The binder covered a surface of 8-oxo-dGTP diphosphatase from Gracilimonas formed by several strands, the loops beside them and a helical stretch near the N terminus, where hydrophobic side chains lay among charged ones. All structures and binding effects described here came from computation, and none was measured at the bench.

Target sequence: MSGERLTGKVRLRACGLLIEDGKLLLVELHSPVNKAWTWLPPGGGVEFGETLEEALVREFKEETGLVISVDDRVKVNEVITPKIHAVEFYFRVKRERGQLGLGSDPELEEDKQLLRNIDFFTREELKNMTVAPDFLFELDF

Starting design, a 67-residue minibinder: QETYEEIEDRLFEKAEEFQEKYGIDLDDPIIIFFQEAQSGNGLPSKEELEEMIDIIDELEEEEEEKQ

Predicted starting complex, target first:
């Protein structure tokens, strides 16, 4: 068992901004905030012993089926409440290999039950979507 | 009438119990839930907390059907 509660510890997440042909790749997560789906960059939690890049490459493959290379860090985002402390690192990434395939890995299905869809979107399309985090609306692509 | 903290505590307890019982990590979805709320007023509403608890209950139901 991982054994530790989400509350009371700092969590690190590594997330990737894949931009191709003027569109940003997002995955869709079931969100209770709007009783619908929230779109966000692929990424996830850093495991003990991983670098940020290693975690990002692993999570991107698990969520999208793509093998990526990691470029520059664009943003550090913090999610801090009395109970939650998460630090997210957003990197520009490039596709090296693969075609999109949500849920292609059996292990991905167990860890990513709440992900429903994956697609590329223009900046204009984001205006009519529920998207997290907010800095994506300020991102150039 | 439950306070915000009482509902929030129920959410975290529910998530922890789910993870212990099924071995499925809910950390990322919960972090993102709070992150999304921050774009509004900094914290989820009591109603949004209840809805997240309901989602975990639905996941629990699905896992029990697999057994």
């Amino acid at each position: 068992m991982s054994g530790e509660r989400l509350t009371g510890k700092v969590r690190l997440r590594a997330c990737g901004l894949l931009i191709e042909d003027g569109k940003l790749l997002l995955v869709e997560l079931h969100s209770p905030v709007n009783k619908a789906w929230t779109w966000l960059p692929p990424g996830g939690g850093v495991e003990f012993g991983e670098t940020l890049e290693e975690a990002l490459v692993r999570e991107f493959k698990e969520e999208t089926g793509l093998v990526i290379s990691v470029d520059d860090r664009v943003k550090v985002n913090e999610v801090i409440t009395p109970k939650i402390h998460a630090v997210e690192f957003y990197f520009r990434v490039k596709r090296e290999r693969g075609q999109l395939g949500l849920g292609s890995d059996p292990e991905l299905e167990e860890d990513k039950q709440l992900l429903r869809n994956i697609d590329f979107f223009t900046r204009e399309e984001l205006k009519n979507m529920t998207v997290a985090p907010d800095f994506l609306f300020e991102l150039d692509f | 009438q439950e306070t915000y903290e009482e509902i929030e505590d129920r959410l975290f307890e529910k998530a922890e119990e789910f993870q212990e019982k099924y071995g499925i990590d809910l950390d990322d979805p919960i972090i993102i839930f709070f992150q999304e709320a921050q774009s509004g007023n900094g914290l989820p509403s009591k109603e949004e907390l209840e809805e997240m608890i309901d989602i975990i209950d639905e996941l629990e139901e699905e896992e029990e059907e697999k057994q």

The binder had three helices. Helix 1 lay against target R5, L6 and K83, helix 2 made most of the contacts, including those to the strands, and helix 3 reached the target around P32. Each mutant was built on the running best and compared with it. Mutated positions always refer to the binder.

Mutant 1 combined F to W at position 12, Q to L at 19, E to F at 20 and L to W at 43, and was far inferior by the score. Binder F12 had rested among target L6, T7, K83 and I84, and binder L43 against target T81, while positions 19 and 20 had no stable partner. Tryptophan may have been too bulky for either contact site, but the mutant could not be placed reliably on the target, so the cause stayed open.

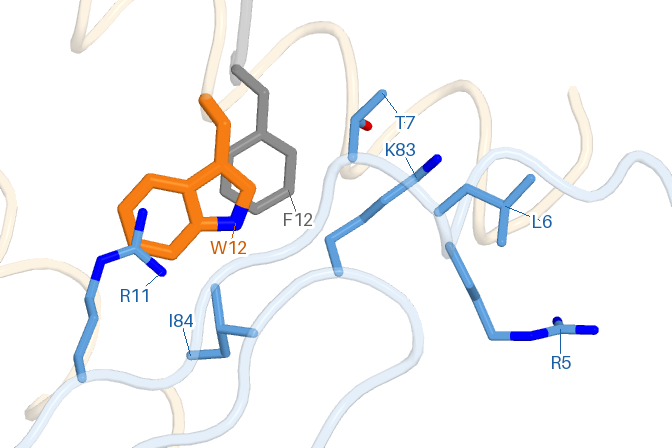
F to W at position 12 near target L6, T7, K83 and I84, with the old side chain gray, the new one orange and target residues blue. Each close-up shows one of several predicted models, with close polar atoms joined by dashes; the text counts only contacts that most of the models share.

With I to N at position 24, D to V at 27, L to Y at 43 and E to Q at 63, mutant 2 was predicted to bind worse, and its placement was also uncertain. Binder D27 had touched target L6 and formed a salt bridge with target R11, a pairing that valine cannot make. That was a plausible cost, although the contact of position 43 with target T81 was also at stake. Positions 24 and 63 had only grazed the target.

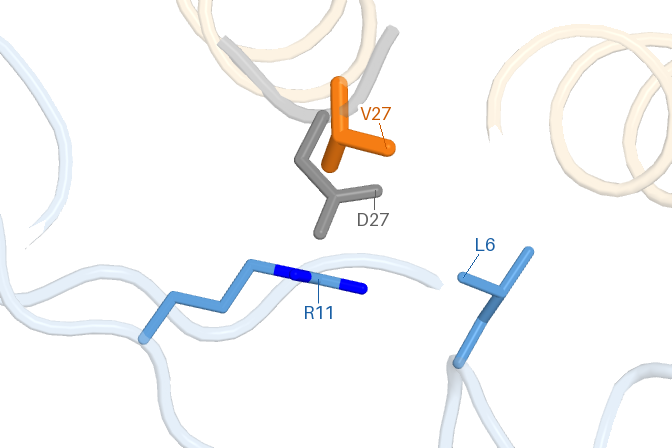
D to V at position 27, with target L6 and R11.

Q to E at position 35 and S to D at 39 left mutant 3 about level by the score. Binder E35 traded a hydrogen bond to target E88 for one to target N77, and put a negative charge near E88. Binder D39 gained a hydrogen bond to the backbone of target D134, but also lay near that residue's carboxylate. Repulsion may have offset the new bonding. The starting design remained the running best.

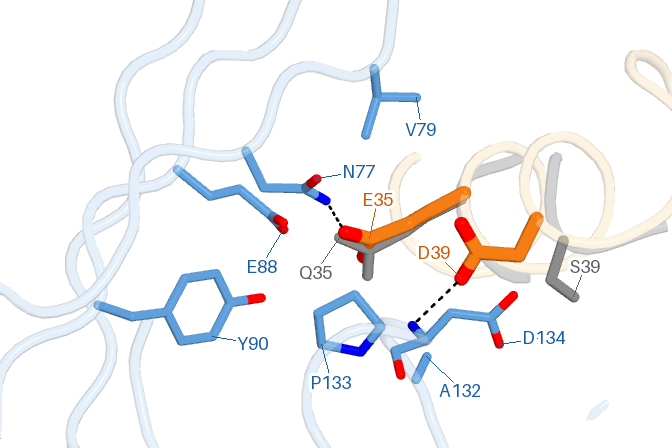
Q to E at position 35 and S to D at 39, with target N77, V79, E88, P133 and D134.

Mutant 4, carrying E to W at position 20, I to M at 31, I to D at 32 and E to D at 51, was predicted to bind far worse. Binder I31 had nestled among target L6, R11, R13, V79 and A86, and binder I32 against target L29 and L40. Binder E51 had paired with target K35, while E20 had no lasting contact. Putting a charge against two leucines seemed the likeliest harm, though no dependable model of the complex emerged to support this.

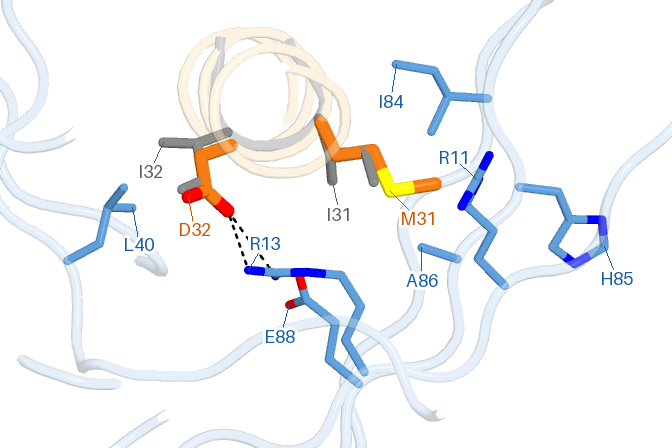
I to M at position 31 and I to D at 32, with target R11, R13, L40 and A86.

S to E at position 39 together with G to K at 40 made mutant 5 superior by the score. Where serine had scarcely reached the target, binder E39 lay against target P133 and D134 and hydrogen-bonded to the D134 backbone, despite the like charge. Binder K40 gave a previously idle position a contact with target V33 and a hydrogen bond to target N34. The longer side chains probably helped by extending the contact surface of helix 2, though their shares could not be separated. Both were carried forward in the new running best.

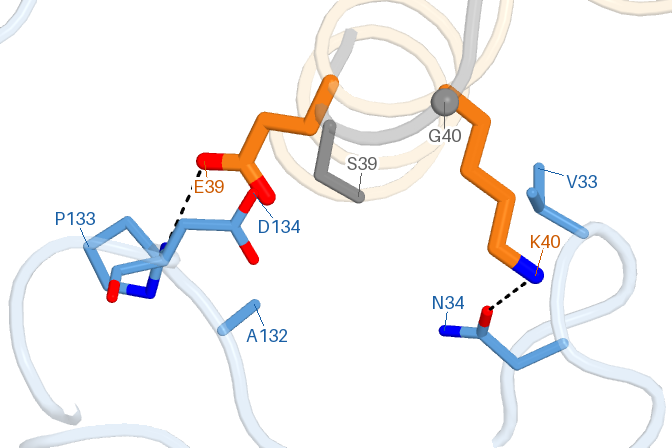
S to E at position 39 and G to K at 40, with target V33, N34, P133 and D134.

Mutant 6 joined G to Q at position 23, F to A at 33, L to Y at 43 and I to R at 55, and proved far inferior by the score, with no trustworthy binding geometry. Binder F33 had covered target P32 and V33, and binder I55 had met target H30 and P32. Removing the ring and adding a charge may have spoiled this largely nonpolar patch. Position 23 had no regular partner, while position 43, beside target T81, had again been given an aromatic ring.

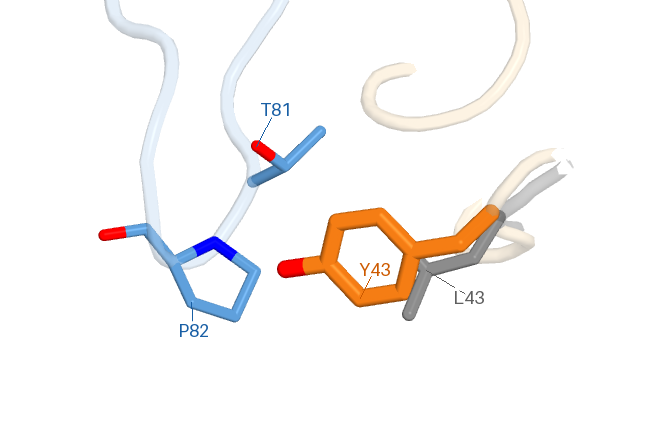
L to Y at position 43, with the mutant laid onto the earlier design's pose beside target T81 and P82.

Far worse binding was predicted for mutant 7, which had E to L at position 16, P to A at 29, E to L at 39 and E to D at 48. Binder L16 gave up the salt bridge and packing with target R5, and binder L39 lost the backbone hydrogen bond to target D134. Binder A29 only brushed target L29 and L114. A salt bridge to target K35 appeared at binder D48 as one from binder E47 disappeared. The polar contacts forfeited by the two leucines offered the most likely explanation.

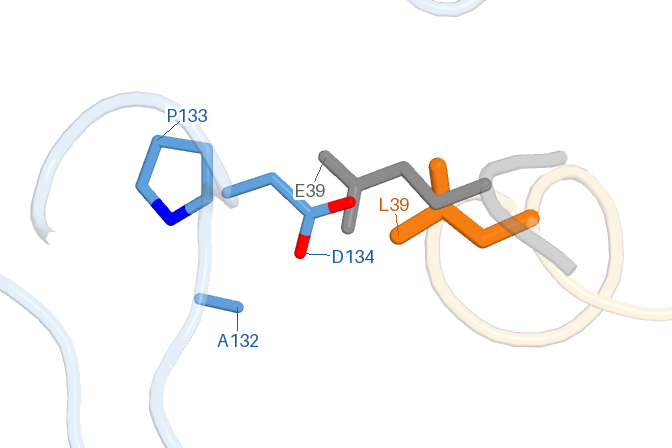
E to L at position 39, with target A132, P133 and D134.

I to Y at position 31 and Q to H at 35 rendered mutant 8 far inferior by the score. Binder Y31 kept most of isoleucine's neighbors and hydrogen-bonded to the backbone of target L6. Binder H35 retained target V79 and added hydrogen bonds to target N77 and E88. These gains did not explain the result, although two rings may have been hard to accommodate against the strands.

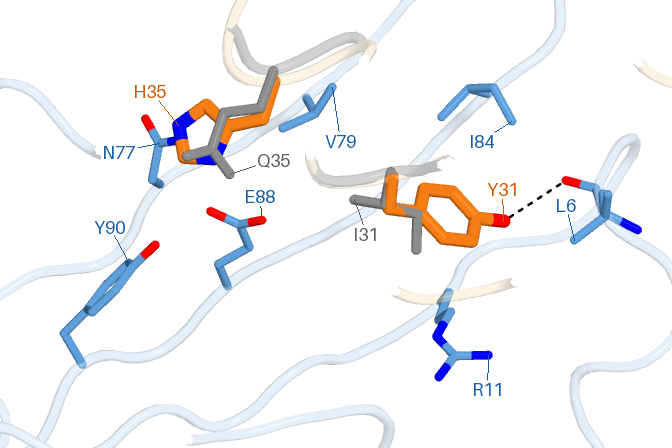
I to Y at position 31 and Q to H at 35, with target L6, R11, N77, V79 and E88.

Mutant 9 brought together E to L at position 5, I to M at 30, E to Q at 39 and E to Y at 48, and was predicted to bind worse. Binder Q39 preserved the contacts with target P133 and D134 without the like charge, and binder M30 still touched target L6. However, binder Y48 lost target V33, and position 5 lost its faint contact with target K83. The binder also shifted, breaking a salt bridge between its E8 and target K83, so any benefit of neutralizing position 39 could have been masked.

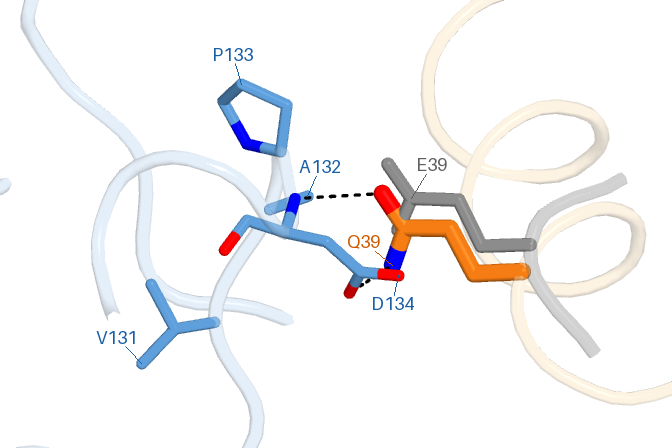
E to Q at position 39, with target V131, A132, P133 and D134.

For mutant 10, F to M at position 12, E to D at 16, E to W at 39 and L to F at 59 gave a far inferior score. Binder M12 no longer reached target T7, and binder D16 touched target R5 without a salt bridge. Binder W39 met target D134 and F137 but lost P133 and the backbone hydrogen bond, while binder F59 kept target L114. Salt bridges to target K83 and K35 also disappeared, leaving the losses too scattered to assign to one mutation.

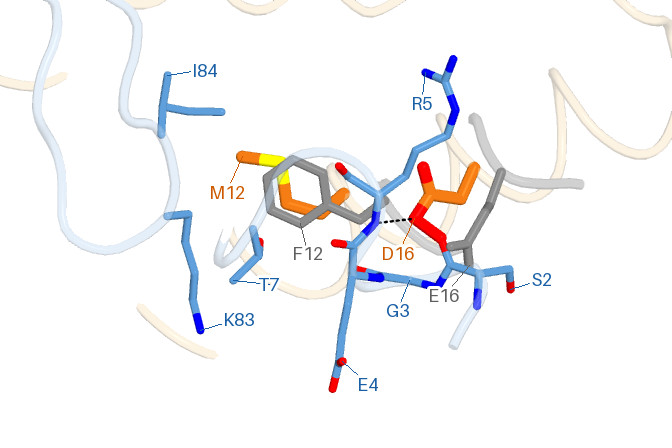
F to M at position 12 and E to D at 16, with target R5, T7, K83 and I84.

Mutant 11 comprised E to D at position 16, P to Y at 29, Q to A at 35 and E to D at 48, and was predicted to bind better. Binder Y29, replacing a proline that by then had no stable contact, lay against target L29 and L114 and hydrogen-bonded to the backbone of target H30. Binder D16 exchanged the salt bridge with target R5 for hydrogen bonds to the backbone of target G3 and E4. Alanine sufficed to touch target V79, and binder D48 paired with target K35.

Both aspartates had also appeared in far inferior mutants, so their value was unclear. The tyrosine was a plausible, though unproven, source of the gain. All four mutations entered the running best.

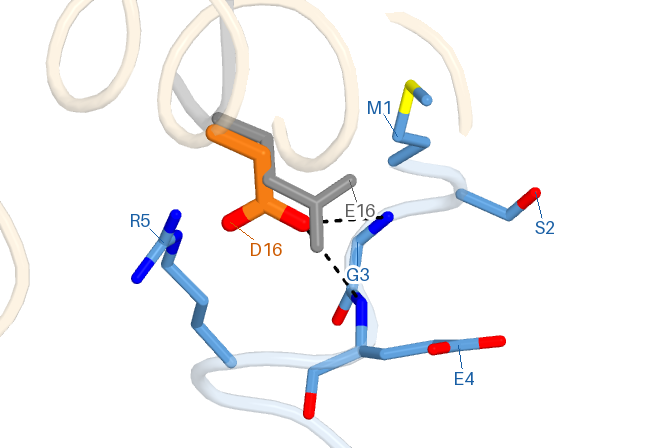
E to D at position 16, with target G3, E4 and R5.

The combination of Q to E at position 19, E to D at 20, F to Y at 34 and N to H at 41 was superior by the score, and mutant 12 became the running best with all four. Binder E19 added a salt bridge to its existing contact with target R5. Binder D20, at a formerly unengaged position, paired with the same arginine and hydrogen-bonded to the backbone of target M1. Binder Y34 kept target T81 and I84, and H41 merely skimmed target V33. The extra negative charge around R5 was the most apparent reason for the improvement.

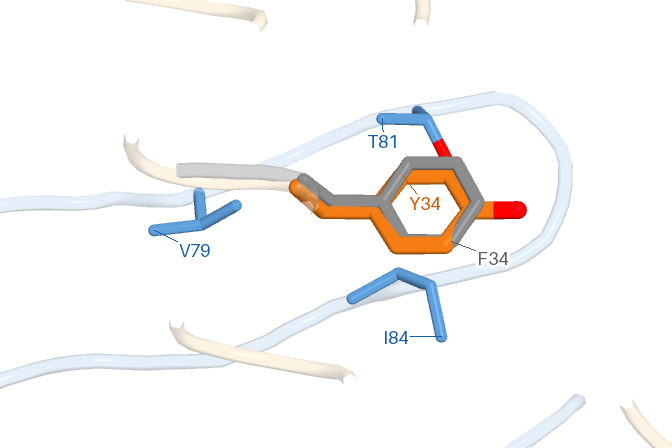
F to Y at position 34, with target V79, T81 and I84.

Mutant 13 contained E to Y at position 8, E to S at 13, D to F at 27 and H to I at 41, and was predicted to bind worse. Binder F27 lay against target R11 but lost the salt bridge and the contact with target L6, although binder D25 took up pairing with R11. Binder Y8 gained a hydrogen bond to the backbone of target K83, while binder F12 lost target T7 and K83. Positions 13 and 41 made no lasting contact. As in mutant 2, a hydrophobic residue at 27 accompanied a decline, suggesting that aspartate suited this site.

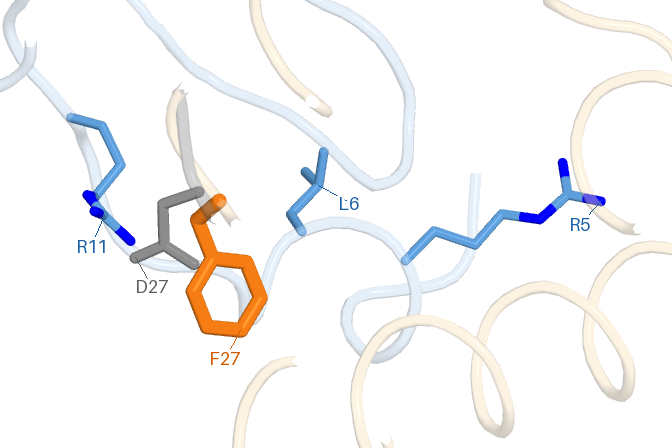
D to F at position 27, with target R5, L6 and R11.

S to T at position 45 and E to K at 61 left the predicted binding of mutant 14 essentially unchanged. Neither position held a stable contact before or after, which probably explained the tolerance, though the salt bridge from binder E47 to target K35 was lost. Neither mutation was kept.

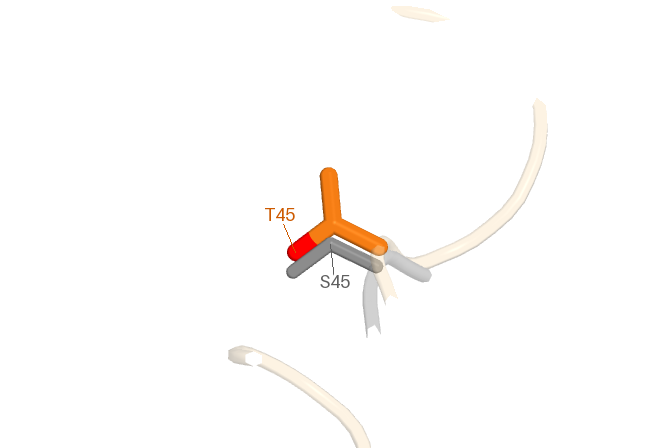
S to T at position 45, with no target residue close enough to be drawn.

Mutant 15, with I to L at position 24 and F to V at 33, was inferior by the score. Binder L24 left target E110 and only grazed target D111 and K112. Valine at 33 still met target P32 but no longer reached target V33, and binder Y29 lost its hydrogen bond to the backbone of target H30. Together with the alanine in mutant 6, this suggested that a large side chain was useful over the proline and valine.

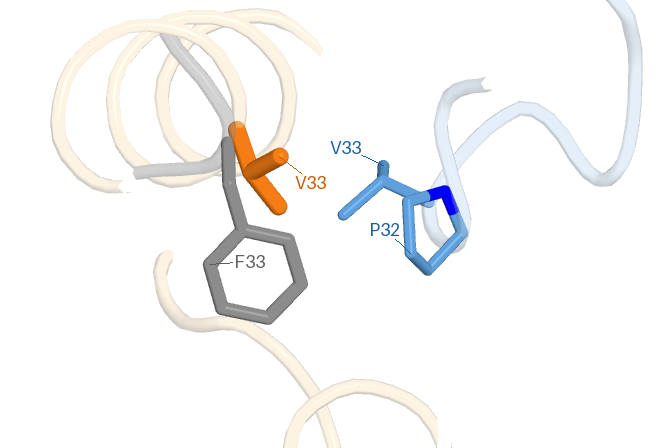
F to V at position 33, with target P32 and V33.

I to N at position 31, E to Y at 36, Q to L at 38 and E to H at 39 gave mutant 16 far worse predicted binding and no well-defined position on the target. Asparagine put a polar group where isoleucine had met target L6, R11, R13 and A86. The other mutations replaced hydrogen-bonding residues: binder E36 had bonded to target S31, Q38 to the backbone of target E78 and I80, and E39 to that of target D134. Any of these could have mattered.

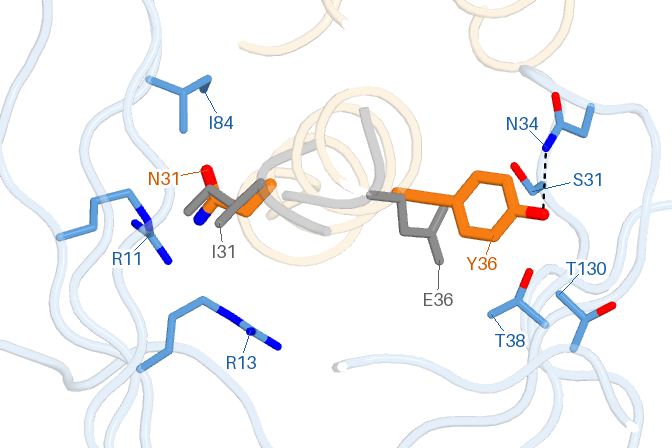
E to Y at position 36 and I to N at 31, with target R11, R13, S31, N34 and T38.

The best design overall was mutant 12, which accumulated the mutations of mutants 5, 11 and 12. It was far superior to the starting design by the score, and its interface was modelled with confidence.

Final sequence: QETYEEIEDRLFEKADEFEDKYGIDLDDYIIIFYAEAQEKHGLPSKEDLEEMIDIIDELEEEEEEKQ

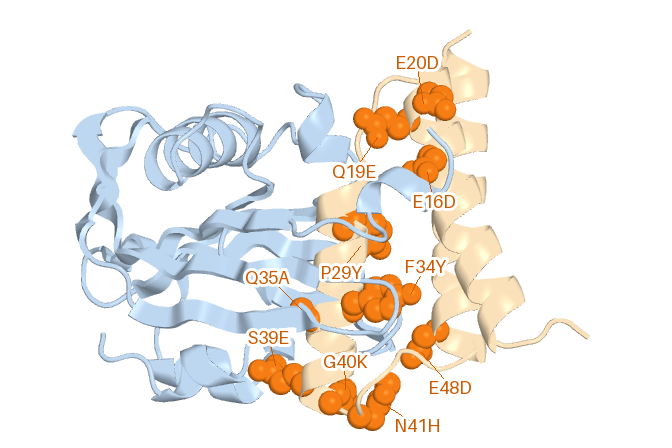
The final complex, with the target pale blue, the binder pale orange and the side chains that differ from the start as orange spheres.

Since mutations always came in groups, preferences at single positions remained inferences. The predictions favored a nonpolar center on helix 2, with isoleucines at 31 and 32 against target L6, A86, L29 and L40, tyrosine at 29 against target L29 and L114, phenylalanine at 33 over target P32 and V33, and an aromatic ring at 34 beside target T81 and I84. Binder F12 and L43 covered the same stretch, from target T81 to I84. Around this center they favored acidic side chains facing the target's basic ones: 19 and 20 for R5, 27 for R11, 28 for R13 and 48 for K35. Polar residues at 16, 38 and 39 engaged the target backbone, with lysine at 40 against target V33 and alanine sufficient at 35.

The predictions disfavored mutants that replaced I31, charged position 32, shrank F33, put hydrophobic residues at 16 or 27, or placed an aromatic ring at 43.